Q: A tyrosine sits on a helix beside an acidic loop in our target, an EthD domain-containing protein from Sphingobium. The target sequence is: MFKLIGLLKKRGDVDFEYFKDYYENKHAPYASEVLPVGRDYRRNYVKRLRVNGVEVDDAFEYDVVTEMWFDDEAGYEKFAAAMANDEIRRNIISDEEKFLDRSKSVIMIVEECGSK

The starting minibinder is: SQAERDAAEVEALKERIFELIEESGDEEALEDLEFYLKHNKNASPKAQKMMLKWLLRKIEEKMARQ

A model of the two together, with the target as the first chain:
Amino acid sequence: MFKLIGLLKKRGDVDFEYFKDYYENKHAPYASEVLPVGRDYRRNYVKRLRVNGVEVDDAFEYDVVTEMWFDDEAGYEKFAAAMANDEIRRNIISDEEKFLDRSKSVIMIVEECGSK
Amino acid sequence: SQAERDAAEVEALKERIFELIEESGDEEALEDLEFYLKHNKNASPKAQKMMLKWLLRKIEEKMARQ
């Protein structure tokens, strides 16, 4: 399993309803059509925060935690190669700018360790 | 009030964007405007103004490139 994690921040000039509606109904379908997004593409919108076992009212720094799951590194490399294409990359970035603050968003490649 | 001025500017921005869309035939910009207006119901006039200014700039930039 090779996993990509996105910590994404919405544009400051849109509300959360717009952000989620755009991502789910416009961007995610579009990205799935033009990119090899792996075997699973998930958007996790935070409902509750717990810190030190206590539920807190503080806002999470990001608005969504996005996951793309690839069977192996070769799957991720296909995704990376697609994003290296200038036309595909520009179109994806242009679409993201309609709902994301890209300057405050972070993409991570992670080593996933599980328990049996 | 500032909220009233922002609301008035929002309406002017919508009108200007619509005019440019009609002139250019920019179907993507029309879809973006309609989606924004439908799905951004709780946005303040200030936030609406900022997003519509961004959309207007993007339309103008696209028209300049032909």
């Amino acid at each position: 399993m090779f996993k990509l994690i996105g910590l994404l921040k919405k544009r400051g000039d849109v509300d959360f309803e717009y952000f989620k509606d755009y991502y789910e109904n416009k961007h995610a379908p579009y990205a799935s059509e033009v990119l090899p997004v792996g075997r699973d593409y998930r958007r996790n919108y935070v409902k509750r925060l717990r810190v030190n076992g206590v539920e807190v009212d503080d806002a999470f720094e990001y608005d969504v935690v996005t996951e793309m799951w690839f069977d192996d590194e070769a799957g991720y490399e296909k995704f990376a190669a697609a994003m290296a294409n200038d036309e595909i990359r520009r179109n994806i970035i242009s679409d993201e700018e309609k709902f994301l603050d890209r300057s405050k968003s972070v993409i991570m490649i992670v080593e996933e360790c599980g328990s049996k | 009030s500032q909220a009233e001025r922002d609301a008035a500017e929002v309406e002017a921005l919508k009108e200007r964007i619509f005019e440019l869309i009609e002139e250019s035939g920019d179907e993507e910009a029309l879809e973006d405007l309609e989606f924004y207006l439908k799905h951004n119901k709780n946005a303040s006039p200030k936030a609406q103004k900022m997003m519509l200014k961004w959309l207007l700039r993007k339309i103008e930039e696209k028209m300049a490139r032909q």

How do the two meet?

A: Binder helices 2 and 3 and their connecting loop face that tyrosine, target Y18, its helical neighbors, the loop from R11 to D15, and E97 and K98. Every structure and binding effect here is a computed prediction, not a measurement.

Q: Binder K41 grazes target D15 and E17, W54 rests against R11, E97 and K98, and K58 forms a salt bridge with E97. Would you expect K to R at position 41, W to Q at position 54 and K to R at position 58 to help engagement?

A: No, they should hinder it severely, and no reliable complex is predicted. Losing the broad tryptophan ring is a plausible cause, but the three mutations cannot be separated.

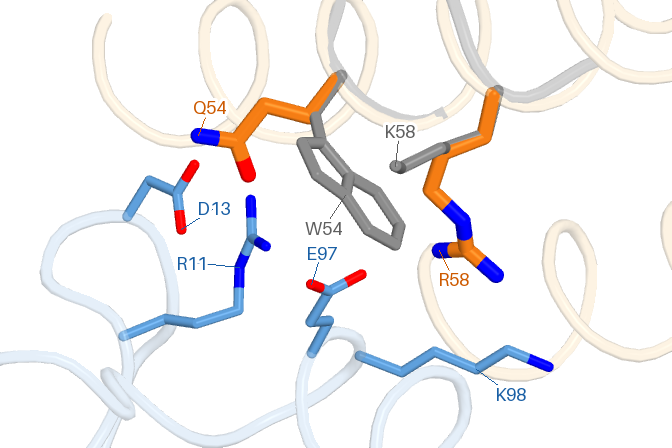
W to Q at position 54 and K to R at position 58, overlaid on the parent's pose near target R11, D13, E97 and K98, with old side chains gray, new ones orange and target residues blue. Here and below, any dashes link polar atoms that lie close in one sampled model; some don't hold up in repeat predictions, and the text doesn't count them.

Q: What happens to binding if we go with K to E at position 41, the binder loop residue that brushes target D15 and E17?

A: Predicted binding gets weaker. The glutamate finds no lasting contact, although binder Y36 gains a hydrogen bond to the target's D13 backbone. A negative charge is probably unwelcome near two acidic residues.

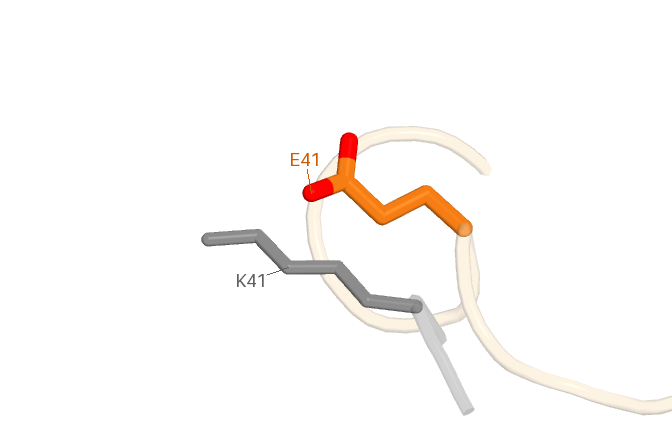
K to E at position 41, with the old binder overlaid on the new pose and no target residue close enough to draw.

Q: Binder M50, in helix 3, leans on target D13. Can M to P at position 50 be regarded as beneficial?

A: No, it is predicted to be about neutral, so the parent sequence stays. Proline still touches D13, while binder A47 and M51 stop packing there and E31 loses its salt bridge to target K26. The contacts don't explain why those losses cost so little.

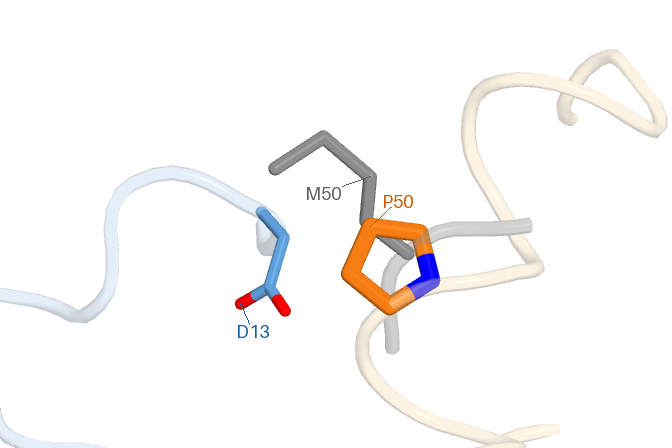
M to P at position 50, beside target D13.

Q: In the binder loop, N40 hydrogen-bonds to the backbone of target D15 and lies against Y18. Would you expect N to F at position 40 to help?

A: No, it should hinder engagement badly, leaving no trustworthy pose. Phenylalanine cannot make that side-chain hydrogen bond, and its ring may be too bulky for the space.

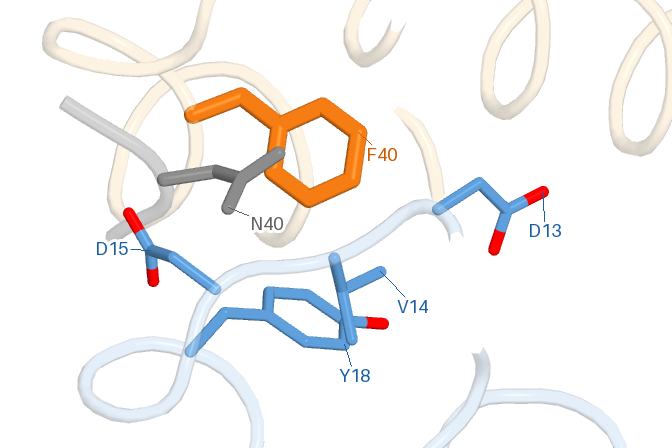
N to F at position 40, overlaid on the parent's pose near target D13, V14, D15 and Y18.

Q: Binder Y36, in helix 2, packs against target Y18. What happens with Y to T at position 36?

A: Predicted binding gets much weaker, with no dependable placement on the target. Threonine probably cannot fill the space that tyrosine fits, and its branched side chain suits a helix poorly.

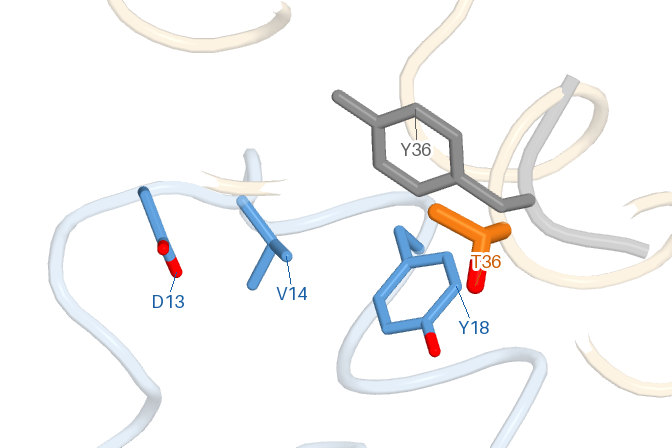
Y to T at position 36, overlaid on the parent's pose near target D13, V14 and Y18.

Q: Binder A47, in helix 3, touches target D13. Can A to N at position 47 be regarded as beneficial?

A: Yes, it is predicted to be beneficial, and this mutant becomes the parent sequence. Asparagine also packs on D13. A polar amide may be a better neighbor for aspartate than a methyl group is, though no new hydrogen bond appears.

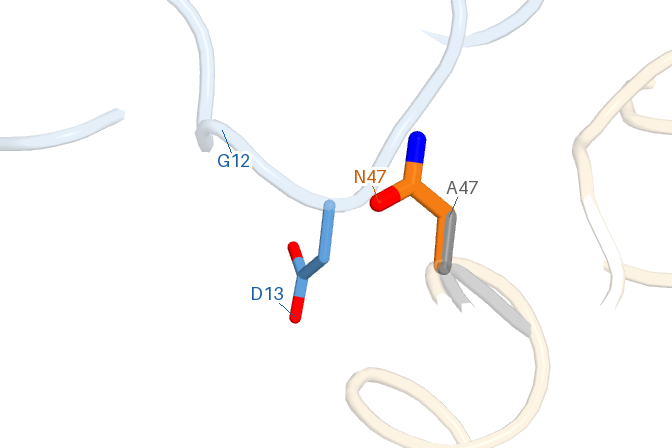
A to N at position 47, beside target G12 and D13.

Q: Back to binder Y36 and its contact with target Y18. Would you expect Y to W at position 36 to help?

A: No, it should be a major hindrance, and no convincing complex emerges. With both a smaller residue and a larger aromatic faring poorly, the spot seems to need tyrosine's particular shape, and perhaps its hydroxyl.

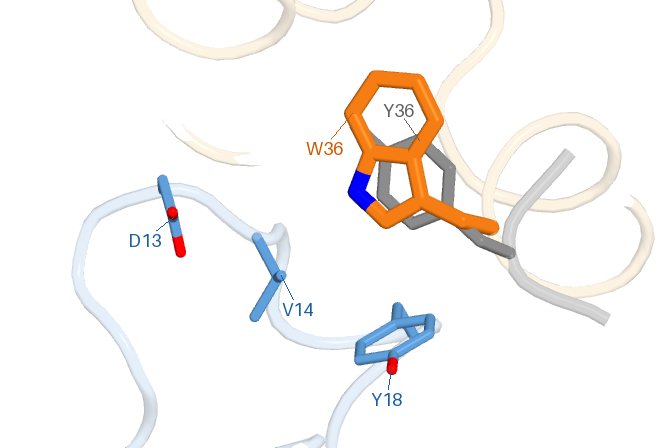
Y to W at position 36, near target D13, V14 and Y18.

Q: Binder E31 now only skims target K26, F35 nestles against Y18, D21, Y22 and K26, and K58 pairs with E97. What happens with E to R at position 31, F to A at position 35 and K to R at position 58?

A: Predicted binding gets far weaker, and the pose becomes unreliable. I suspect the removal of the F35 ring from the target helix, but R31 could also repel K26, and no mutation is isolated here.

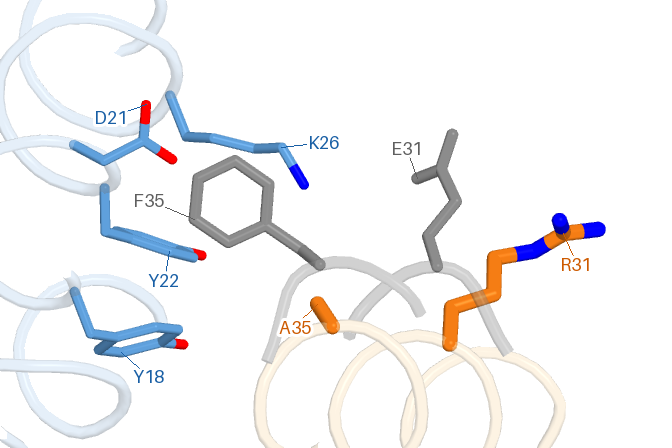
F to A at position 35 and E to R at position 31, near target Y18, D21, Y22 and K26.

Q: Binder H39 packs against and hydrogen-bonds with target Y18 and D21. M50 touches D13, while M51 lies against R11, D13 and V14, with a backbone hydrogen bond to D13. Can H to Y at position 39, M to Q at position 50 and M to H at position 51 be regarded as beneficial?

A: Yes, the set is predicted to be beneficial, and all three enter the parent sequence. Y39 keeps the hydrogen bond to target D21 and extends its packing to E17. Q50 still touches D13, and H51 adds hydrogen bonds to R11 and D13.

Elsewhere, binder Y36 bonds to the D13 backbone and meets V14, and K38 pairs with D21, while N40 loses touch with Y18. Polar groups plausibly suit this charged loop better than methionines, but the credit belongs to the set.

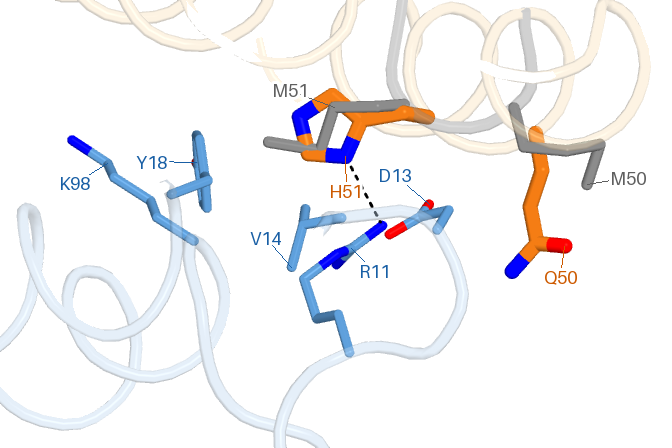
M to H at position 51 and M to Q at position 50, near target R11, D13, V14, Y18 and K98.

Q: Binder M63, late in helix 3, has no stable target contact. Would you expect M to I at position 63 to help?

A: No, predicted engagement seems unaffected, and the mutation is not kept. Isoleucine also stays clear of the target, which probably explains the indifference.

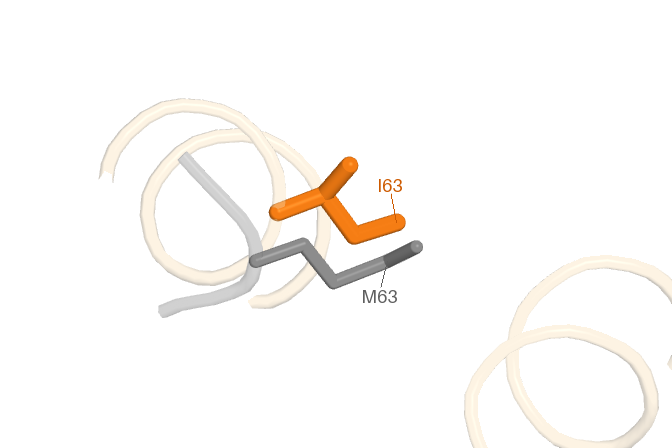
M to I at position 63, with no target residue close enough to draw.

Q: Binder A43, in the loop, makes no lasting contact either. What happens with A to Q at position 43?

A: Predicted binding improves, and Q43 joins the parent sequence. It packs against target D13 and V14 and hydrogen-bonds to D15 and the V14 backbone. Binder N40 now touches V14 and Y18, Q50 trades packing on D13 for a hydrogen bond, and the K38 salt bridge disappears. Glutamine seems to have the reach and polarity to engage a loop that alanine leaves unused.

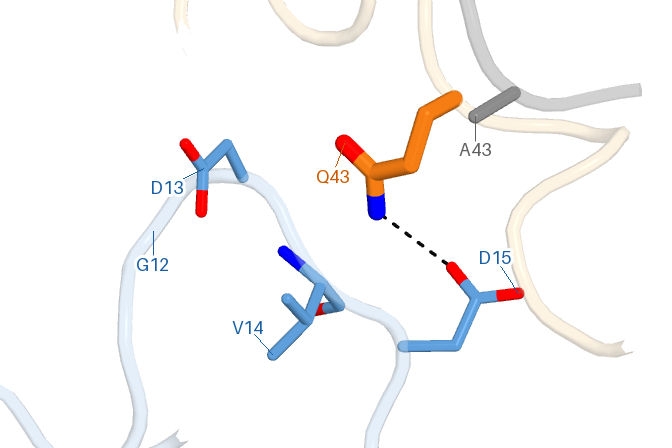
A to Q at position 43, beside target G12, D13, V14 and D15.

Q: Binder Q43 holds target D13 to D15, H51 bonds to R11 and D13, and W54 covers R11, E97 and K98. Can Q to I at position 43, H to R at position 51 and W to Y at position 54 be regarded as beneficial?

A: No, they are predicted to be highly detrimental, with no credible pose. Isoleucine lacks glutamine's hydrogen-bonding groups, and arginine would put a positive charge beside target R11. Either could matter, but this mutant cannot apportion blame.

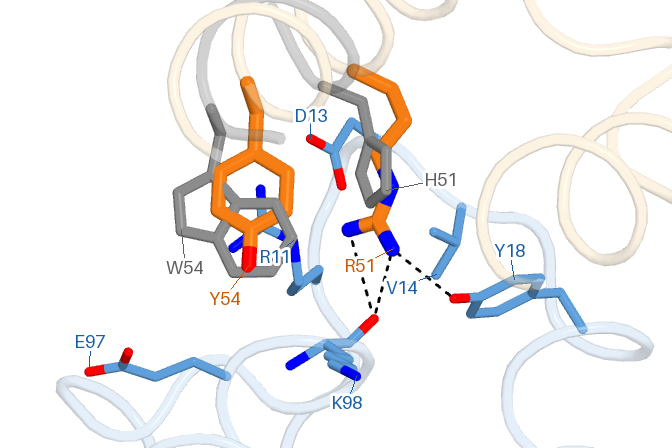
H to R at position 51 and W to Y at position 54, near target R11, D13, V14, Y18, E97 and K98.

Q: Would you expect W to Y at position 54 alone to help, given the tryptophan's contacts with target R11, E97 and K98?

A: No, predicted engagement is about the same, and W54 stays. Tyrosine keeps only the R11 contact, so a ring against that arginine may be enough. The previous loss therefore probably involves position 43, position 51 or both.

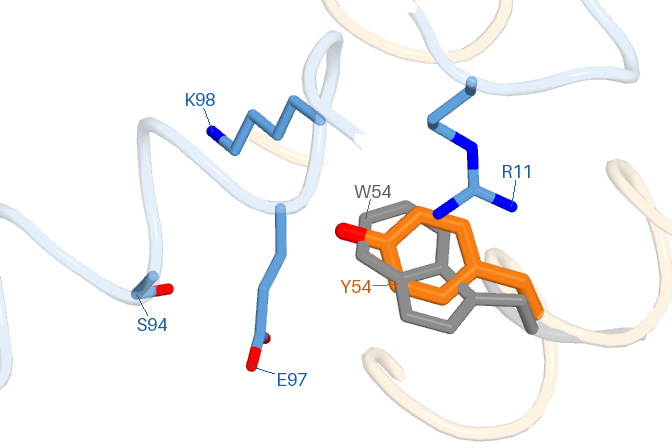
W to Y at position 54, near target R11, S94, E97 and K98.

Q: Binder Q43 and H51 both hydrogen-bond to the target loop, whereas R57 has no steady partner. What happens with Q to A at position 43, H to A at position 51 and R to A at position 57?

A: Predicted binding gets much weaker. A43 only grazes target D15, A51 merely packs on D13, and A57 stays out of contact. Binder Y36 and Q50 also lose their hydrogen bonds to D13, and N40 leaves V14. The polar network around the loop seems to unravel, though each mutation's share is unknown.

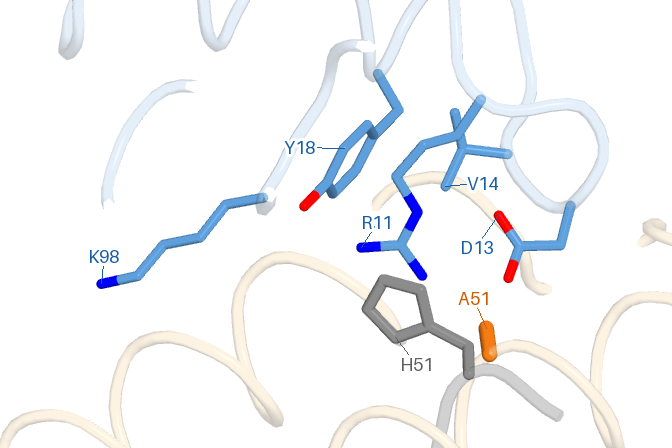
H to A at position 51, near target R11, D13, V14, Y18 and K98.

Q: Binder N40 sits against target V14 and Y18 and bonds to the D15 backbone. Can N to H at position 40 be regarded as beneficial?

A: No, it is predicted to be very detrimental, and no secure pose is found. Histidine can hydrogen-bond yet fares poorly like phenylalanine, suggesting that this space needs asparagine's compact size and geometry.

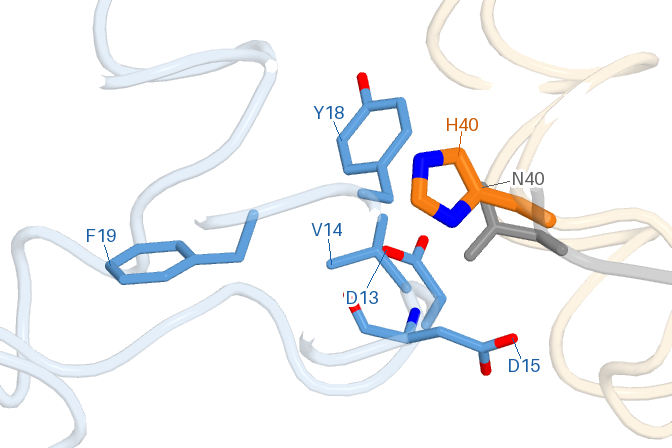
N to H at position 40, overlaid on the parent's pose near target D13, V14, D15, Y18 and F19.

Q: Binder E31, in helix 2, has no consistent target contact in the current parent sequence. Would you expect E to V at position 31 to help?

A: No, predicted engagement hardly changes, so E31 stays. Valine just brushes target K26, and the position appears peripheral.

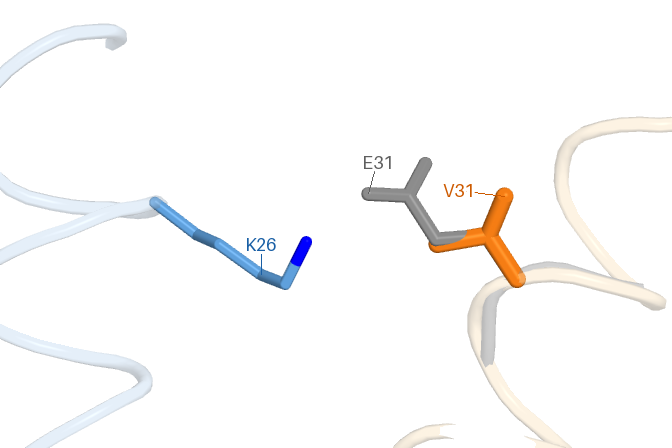
E to V at position 31, beside target K26.

Q: Which design is best overall?

A: The one carrying Y39, Q43, N47, Q50 and H51. It has a confidently modelled interface and is predicted to bind far better than the start. Its sequence is: SQAERDAAEVEALKERIFELIEESGDEEALEDLEFYLKYNKNQSPKNQKQHLKWLLRKIEEKMARQ

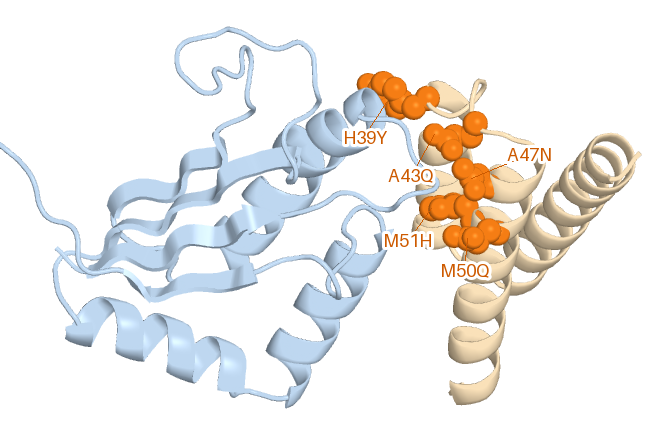
The whole final complex, with the target pale blue, the binder pale orange and side chains that differ from the start as orange spheres.

Q: What does this target want from a binder?

A: The predictions favor aromatic rings around target Y18, supplied by binder F35, Y36 and Y39, with tyrosine specifically at 36. Along the target loop from R11 to D15, they favor polar side chains: a compact N40, a longer Q43, and N47, Q50 and H51. Position 54 accepts tryptophan or tyrosine against target R11. At the edge, binder E28 and D32 pair with target K98, and K58 with E97, though their individual worth is untested.

The predictions disfavor rings at binder position 40, threonine or tryptophan at 36, glutamate at 41, and combinations that strip away the F35 ring or the hydrogen bonds from 43 and 51.